Side-chain changes in a nanobody modelled against a ModE domain protein

The starting design was a nanobody (VHH) directed at a ModE molybdate transport repressor domain-containing protein from Eubacteriales.

Target sequence: MDYQIRVKLKQEQIFFGPGVARLLRGIEHTGSLQAAAAEMGMSYSKAWRILHTAERELGFLLVHRRAGGNGGGSSQMTDQGQAFLERYERFEREVNAVAERLFADCFDGFSGPPDLKKPETGSTDSP

Starting nanobody: EVQLVESGGGLVQPGGSLRLSCAASGFTFSSYMMGWFRQAPGQEREFVALIMVSPSDTDYEDSAKGRFTISRDNAKNTVYLQMNSLKPEDTGVYFCAAALQGGSSFRGFDYWGQGTQVTVSS

Predicted structure:
């Protein structure tokens, strides 16, 4: 048995979380919102709206486009975007560190659910 | 001169339907992503729906999912919002907006229409 936590930031609405953080790191890696969204299996419209919502809630840009790069314009994180992402990633790490300790303590001595990876016959093919 | 002209608003009972249209002129419509926003009295303007240059690439605010459908017709330079199962909370002025896809900013839309009133009341 294991656990999962997703740390999300909100004001009037949720505007930042693990998905936004991955999208920003993807933009840093690829230089493109469309490519970063594709790496995550996310539509371009969804990625655009996620950034638009986050920037609107924050009151500053996370990403800007640079004119004149190879193949046209490129996208990169702003200094404020990088700084905010680093704060979020630290918060996420600290939350997970505490949760790991608490999970071990709270479930100490619990046997856990049965292992579901033991199929009986050969009809276990995945698509 | 760029123009976005909304139409199709009106008074409707809860559970009813309306179809909004936004006729665009003065720019290359097929290069622009289009959106619908709404504003209730005393409230900030809020996102409703977005359609990219590719008509199949759409996104919606949570309360609109399953009830509203955004679509576009590039031959008519028009974007639509089909609104079904309308609720009193959907009441407001609905604005059409346009932004060049692949532009320099994610912060907003370049052009806005004048708005069309939608009132959902029993």
């Amino acid at each position: 048995m294991d656990y999962q936590i997703r740390v999300k930031l909100k004001q009037e609405q949720i505007f930042f979380g693990p998905g936004v953080a991955r999208l920003l790191r993807g933009i840093e890696h690829t230089g493109s919102l469309q490519a970063a969204a594709a790496e995550m299996g996310m539509s371009y419209s969804k990625a655009w709206r996620i950034l638009h919502t986050a920037e609107r809630e924050l009151g500053f840009l996370l990403v800007h486009r640079r004119a004149g790069g190879n193949g046209g314009g490129s996208s990169q994180m702003t200094d404020q975007g990088q700084a905010f992402l680093e704060r979020y990633e630290r918060f996420e790490r600290e939350v997970n560190a505490v949760a790991e300790r608490l999970f071990a303590d709270c479930f100490d001595g619990f046997s856990g659910p049965p292992d579901l990876k033991k199929p009986e016959t050969g009809s276990t093919d995945s698509p | 001169e760029v123009q976005l002209v909304e139409s199709g608003g009106g008074l409707v009972q809860p559970g009813g339907s309306l179809r909004l249209s936004c006729a665009a002129s003065g720019f290359t419509f097929s290069s622009y992503m289009m959106g619908w926003f709404r504003q209730a009295p005393g409230q900030e303007r809020e996102f409703v729906a977005l359609i990219m240059v590719s008509p199949s690439d759409t996104d919606y605010e949570d309360s609109a999912k399953g009830r509203f459908t955004i679509s576009r017709d590039n031959a008519k330079n028009t974007v639509y919002l089909q609104m079904n199962s309308l609720k009193p909370e959907d009441t407001g002025v609905y604005f059409c907006a346009a932004a060049l896809q692949g532009g320099s900013s994610f912060r907003g839309f370049d052009y806005w229409g004048q708005g069309t009133q939608v009132t959902v009341s029993s």

All structures and binding outcomes described here were computed, with no experimental measurement behind them. Residues are numbered sequentially along each chain, not by an antibody scheme.

The nanobody sat against a helical stretch of the target running from Y44 to R56. From CDR2, L50, M52, D57, T58 and D59 gathered around target S45, with D59 also forming a salt bridge to target R49. Binder M33 in CDR1 and F109 in CDR3 lay against target W48, while F106 and R107 of CDR3 reached further along the helix and toward the following loop. The framework also took part: its F47 met target R49, and its E44 paired with target R56. Each mutant was made from, and compared with, the best design up to that point, called the working design.

1. F106V shortened a CDR3 residue that had contacted target L33, W48, L51, E55, V63 and R65, and whose backbone had hydrogen-bonded to H52. Predicted affinity was essentially unchanged, and the starting design was kept. Valine touched only target E55 and L61, and binder G103 lost its backbone hydrogen bond to target R65. The contacts did not explain why these losses cost so little.

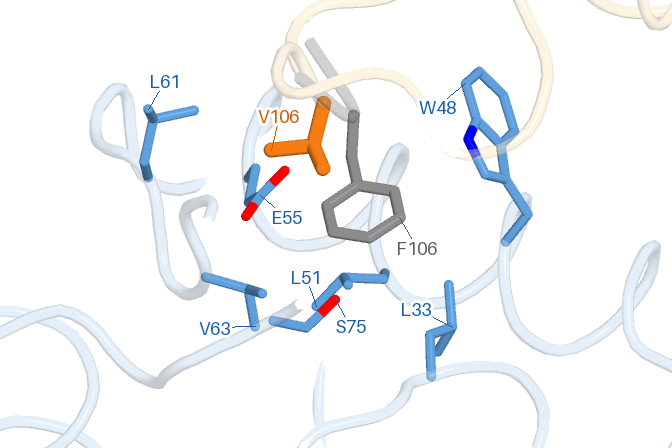
F106V, with the old side chain in gray, the new one in orange, and target L33, W48, L51, E55, L61, V63 and S75 in blue. Each close-up shows one of several predicted models, with close polar atoms joined by dashes; the text goes by what most predictions agree on, which may be fewer bonds.

2. M52A trimmed a CDR2 methionine that had rested against target Y44 and S45. The change was expected to help, and this mutant became the working design. The backbone of A52 hydrogen-bonded to target S45, binder M33 and D57 reached target Y44, and D57 bonded to that residue's backbone. Binder T58 and G103 gave up their backbone hydrogen bonds. Removing the long side chain probably let its neighbors settle closer to the helix.

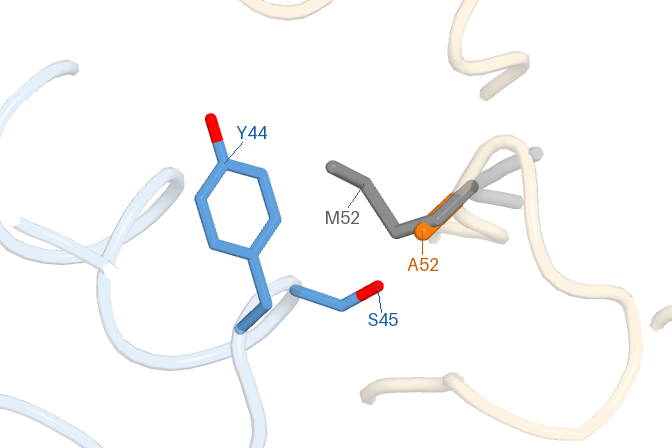
M52A beside target Y44 and S45.

3. L50Y put an aromatic ring in place of a CDR2 leucine that had touched target S45. The result was a large predicted loss, so leucine stayed. The mutant could not be placed reliably on the target. A plausible reading was that tyrosine needed more room than the space against the helix allowed.

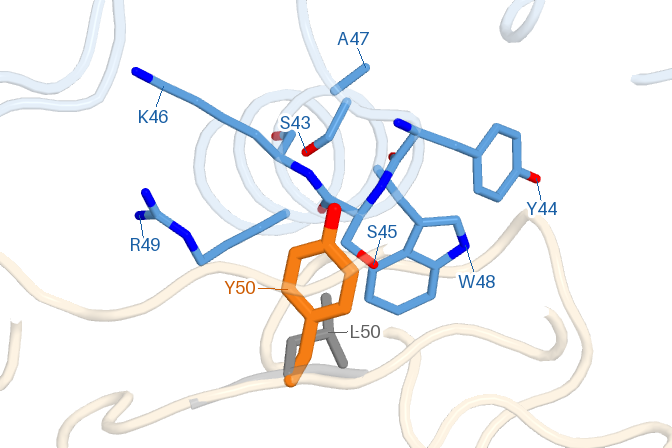
L50Y laid onto the earlier design's pose, with target residues S43 through R49.

4. I51P+D59I altered CDR2 at two points. I51 had only grazed target S45, whereas D59 had contacted S45 and K46 and formed the salt bridge to R49. Together the changes were expected to reduce affinity sharply, and neither was kept. No dependable binding geometry emerged. Proline may have distorted the backbone, and isoleucine could not pair with a positive charge, but the two effects could not be separated.

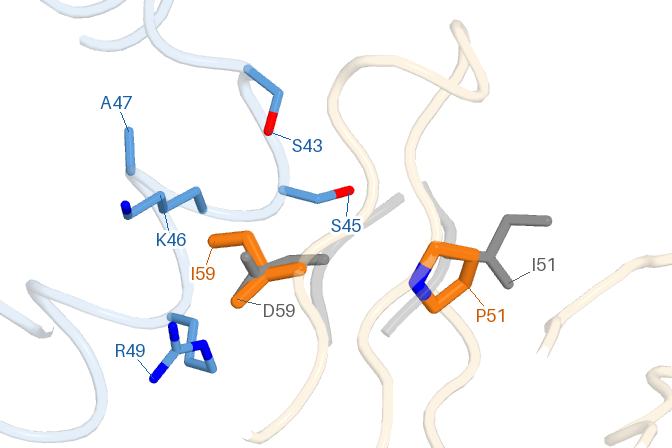
I51P+D59I superimposed on the earlier design's pose, near target S43, S45, K46, A47 and R49.

5. L50D introduced a negative charge where leucine had met target S45. This was expected to hurt badly, and the working design stood. The position of the nanobody became uncertain. Aspartate is no bulkier than leucine, so the likely problem was the cost of stripping water from a carboxylate at a site suited to hydrocarbon.

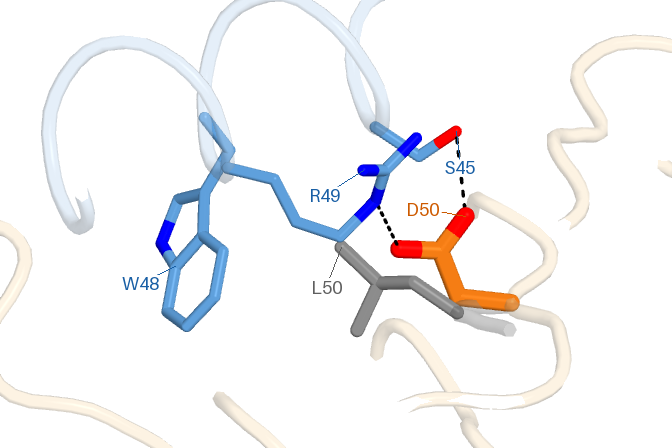
L50D with target S45, W48 and R49.

6. S105N+R107L changed two CDR3 residues that had both touched target L61. R107 had also lain against target E55 and made backbone hydrogen bonds to H52 and E55. A predicted gain followed, and both changes entered the working design. The pose shifted: L107 nestled against target W48, L51 and V63, while N105 only brushed R65. Binder F47 gained contact with target W48, and binder D57 a hydrogen bond to target S43. Meanwhile binder A52 lost its hydrogen bond, and F106 left target W48 and L51. Leucine appeared well suited to this hydrophobic patch, although the pair alone could not show which change mattered.

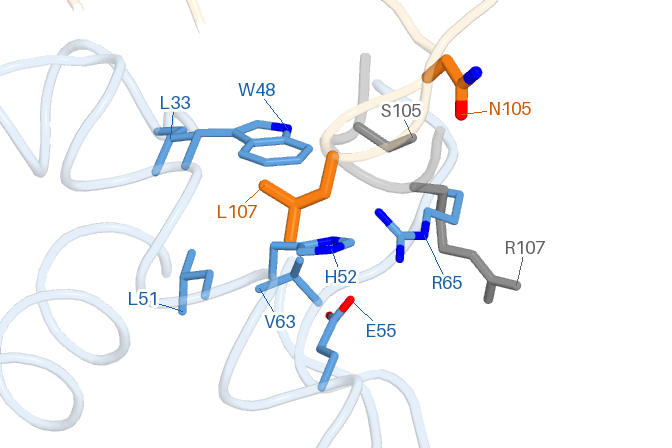
S105N+R107L, with the old binder laid onto the new pose, among target L33, W48, L51, H52, E55, V63 and R65.

7. L107G removed the side chain that had lain against target W48, L51 and V63. It was expected to reduce affinity, so L107 was retained. Glycine made only glancing contact with target H52, E55 and L61. Binder F106 returned to target W48 as F47 left it, and binder G102 gained a backbone hydrogen bond to target Y44. These adjustments apparently could not replace the nonpolar surface that leucine had buried, and glycine may also have loosened the loop.

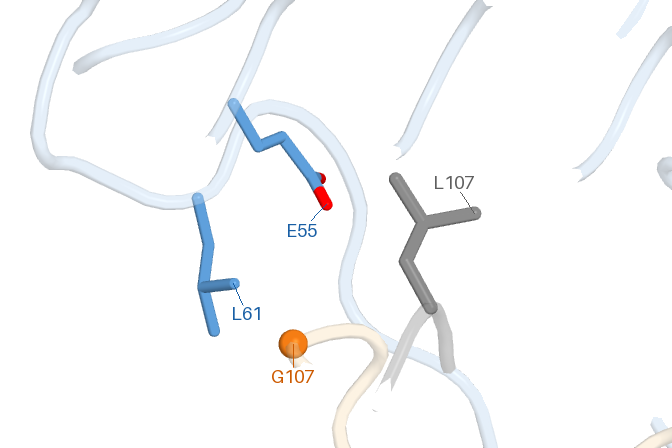
L107G near target E55 and L61, with the old binder overlaid on the new pose.

8. M33I+F106W combined changes in CDR1 and CDR3. M33 had touched target Y44 and W48, and F106 by then lay against target I27, L33 and V63. The pair brought a large predicted loss and was discarded. I33 kept the same partners, but W106 sat against target E55, G59 and L61, and binder L107 lost its hold on target W48 and L51. The bigger ring may have displaced CDR3, though a contribution from M33I could not be excluded.

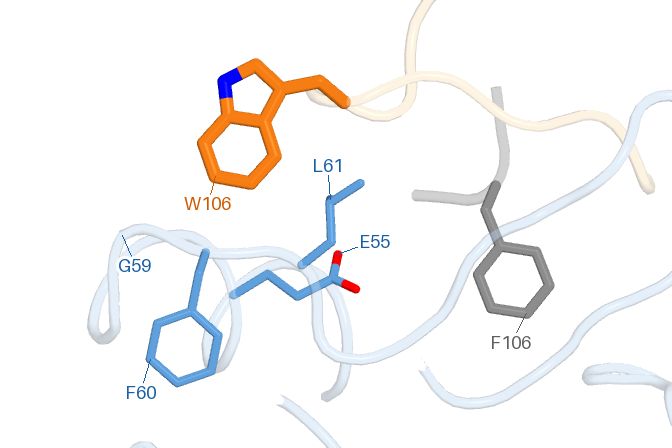
F106W by target E55, G59, F60 and L61, with the old binder laid onto the new pose.

9. L50V shortened the leucine that now contacted both target S45 and W48. This change was expected to enhance affinity and was carried forward. Valine kept both contacts, binder F47 reached target H52, binder F106 reached target G31, and binder A52 regained its backbone hydrogen bond to target S45. Unlike tyrosine or aspartate, valine is compact and nonpolar, and its branching close to the backbone probably allowed a snugger fit.

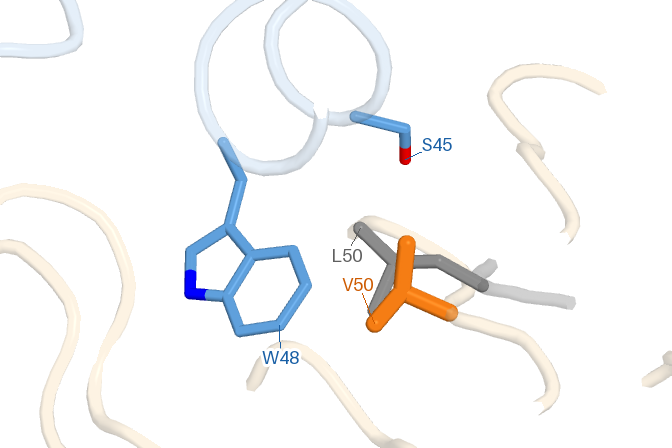
L50V against target S45 and W48.

10. D57R reversed the charge of a CDR2 residue that had hydrogen-bonded to target S43 and S45 and to the backbone of Y44 and S45. The predicted loss was large, and aspartate remained. Modelling gave no trustworthy arrangement of the complex. A carboxylate can accept hydrogen bonds from serine hydroxyls and from backbone amides exposed at the start of a helix, a role that the long, bond-donating arginine presumably could not fill.

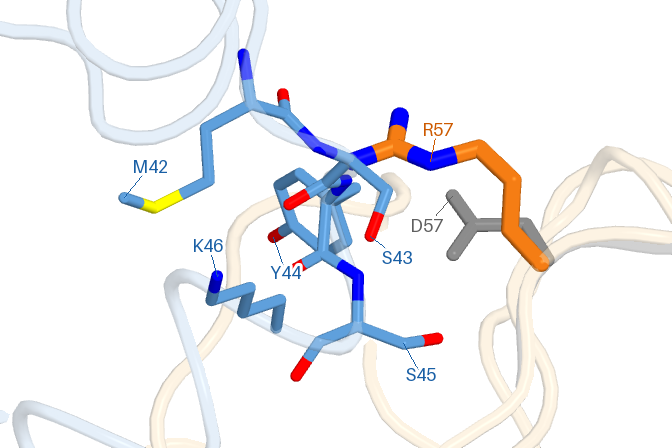
D57R laid onto the earlier design's pose, beside target M42, S43, Y44, S45 and K46.

11. T58H+S104T replaced a CDR2 threonine that had scarcely reached target S45 and a CDR3 serine joined to target A67 by a hydrogen bond between backbones. The pair was expected neither to help nor to hurt, and it was not adopted. Both new residues behaved like the old ones, although binder E44 lost its salt bridge to target R56. The tolerance probably reflected how little either side chain took part in the interface.

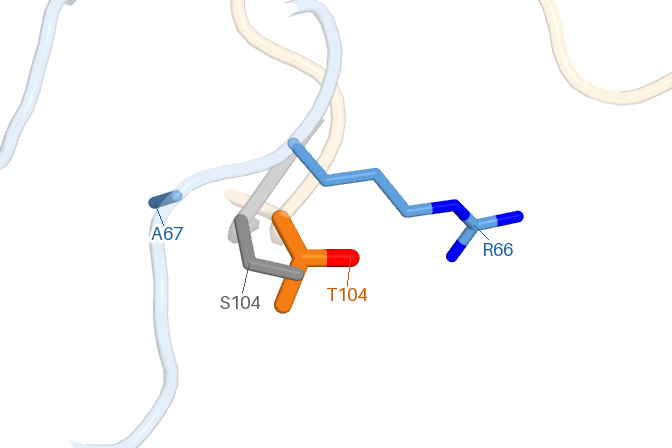
S104T next to target R66 and A67.

12. L107F enlarged the leucine that had contacted target W48, L51, E55, V63 and R65 and made a backbone hydrogen bond to W48. The change was expected to hurt, and the working design kept leucine. Phenylalanine touched only target L61. Hydrophobicity alone seemed insufficient, with the flat, rigid ring apparently unable to fit where leucine had.

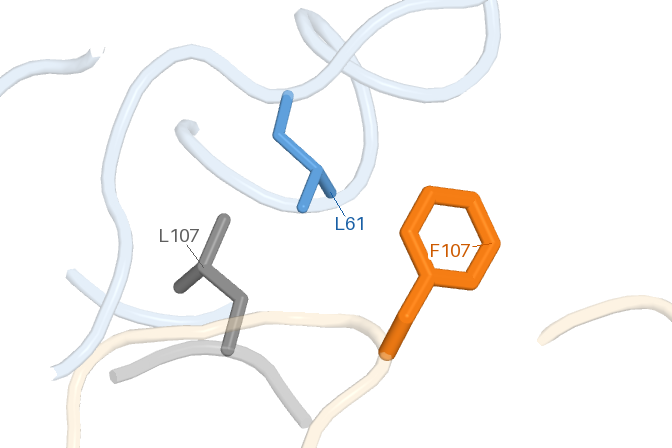
L107F and target L61, with the old binder superimposed on the new pose.

13. I51N+L107I made the marginal contact with target S45 polar and put an isomer in place of the leucine on the target's W48 and L51 patch. Predicted binding stayed about level, so neither change was taken up. N51 still only skimmed S45, and I107 kept the backbone hydrogen bond and all of leucine's partners except V63. Set beside glycine and phenylalanine, this suggested that position 107 suited a medium-sized aliphatic side chain.

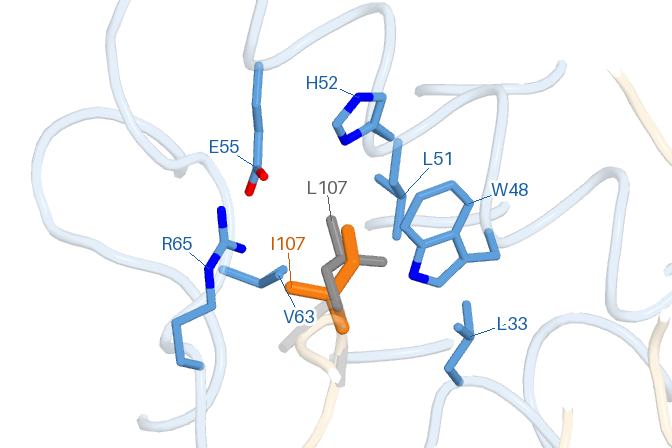
L107I among target L33, W48, L51, H52, E55, V63 and R65.

14. D57Y+G102Y placed tyrosines at the aspartate bonded to target S43, Y44 and S45 and at a CDR3 glycine in faint contact with target Q34 and Y44. This mutant was expected to reduce affinity greatly and was set aside. It had no well-defined placement on the target. Losing the carboxylate was a likely cause, given D57R, but added bulk at position 102 could also have contributed.

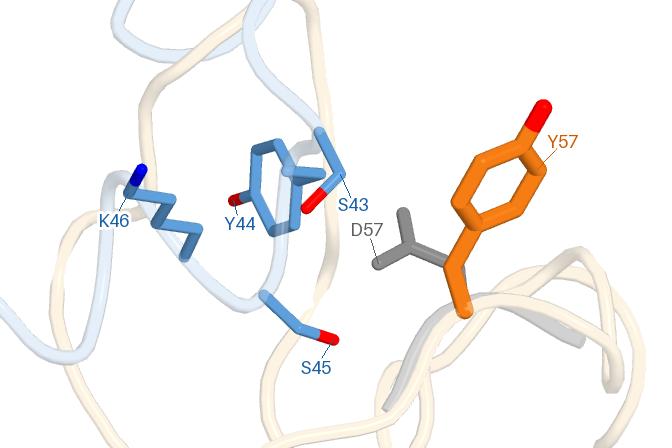
D57Y overlaid on the earlier design's pose, with target S43, Y44, S45 and K46.

15. V50I added a carbon to the valine lying against target S45 and W48. There was no appreciable predicted gain or loss, and valine stayed. Isoleucine held the same contacts, while binder D110 gained a salt bridge to target R66 and binder E44 lost the one to target R56. Because isoleucine is as large as leucine, valine's earlier advantage may have come more from branching at the beta carbon than from smaller size.

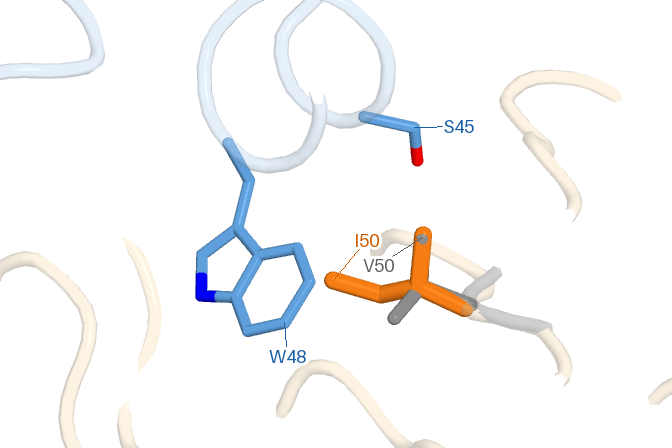
V50I beside target S45 and W48.

16. D57S substituted a small, neutral, polar residue for the aspartate that had hydrogen-bonded to target S43, Y44 and S45. It produced a large predicted loss and was not kept. The complex could not be modelled with confidence. Since serine adds no bulk, crowding could not account for all the results at position 57, and the missing carboxylate was the simplest shared explanation.

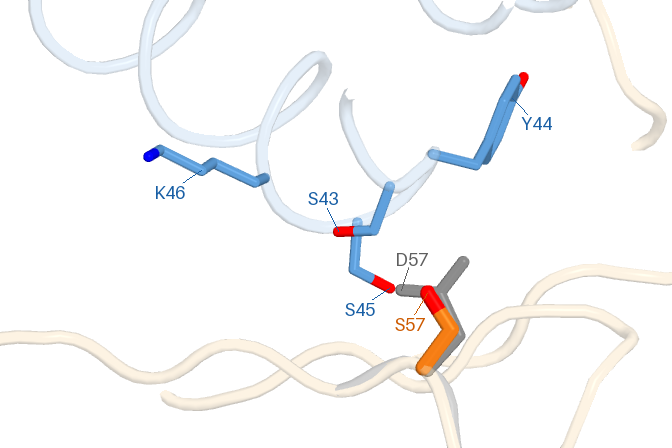
D57S laid onto the earlier design's pose, near target S43, Y44, S45 and K46.

The best design overall was mutant 9, which carried L50V+M52A+S105N+R107L. It represented a large predicted gain over the start, and its interface was modelled with moderate confidence.

Final nanobody: EVQLVESGGGLVQPGGSLRLSCAASGFTFSSYMMGWFRQAPGQEREFVAVIAVSPSDTDYEDSAKGRFTISRDNAKNTVYLQMNSLKPEDTGVYFCAAALQGGSNFLGFDYWGQGTQVTVSS

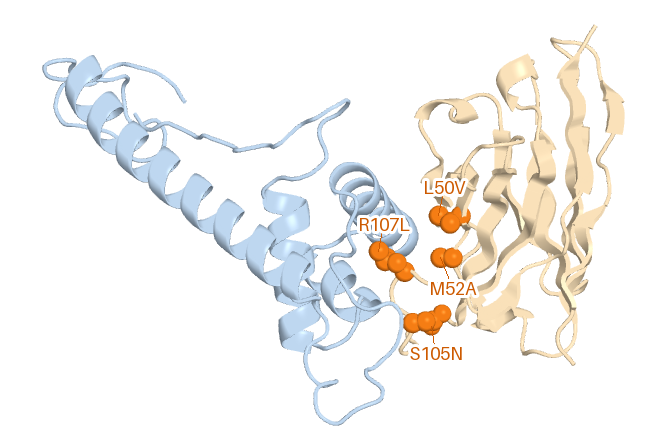
The whole final complex, with the target in pale blue, the binder in pale orange, and side chains that differ from the start as orange spheres.

Taken together, the predictions favored a polar anchor beside a closely fitted hydrophobic surface. The anchor was binder D57, whose carboxylate engaged target S43 to S45. Nearby, they favored a small residue, alanine, at binder position 52, and a beta-branched nonpolar one, valine or isoleucine, at 50. At binder position 107 they favored leucine or isoleucine against target W48 and L51, with binder M33, F37, F47 and F109 completing the surroundings of W48. The salt bridge from binder D59 to target R49 seemed worth preserving, although it was never tested alone, while binder positions 58 and 104 tolerated the changes tried.

The predictions disfavored every replacement tried for D57, an aromatic ring or a negative charge at 50, and glycine or phenylalanine at 107. They also argued against I51P+D59I and M33I+F106W, without settling which member of either pair was responsible.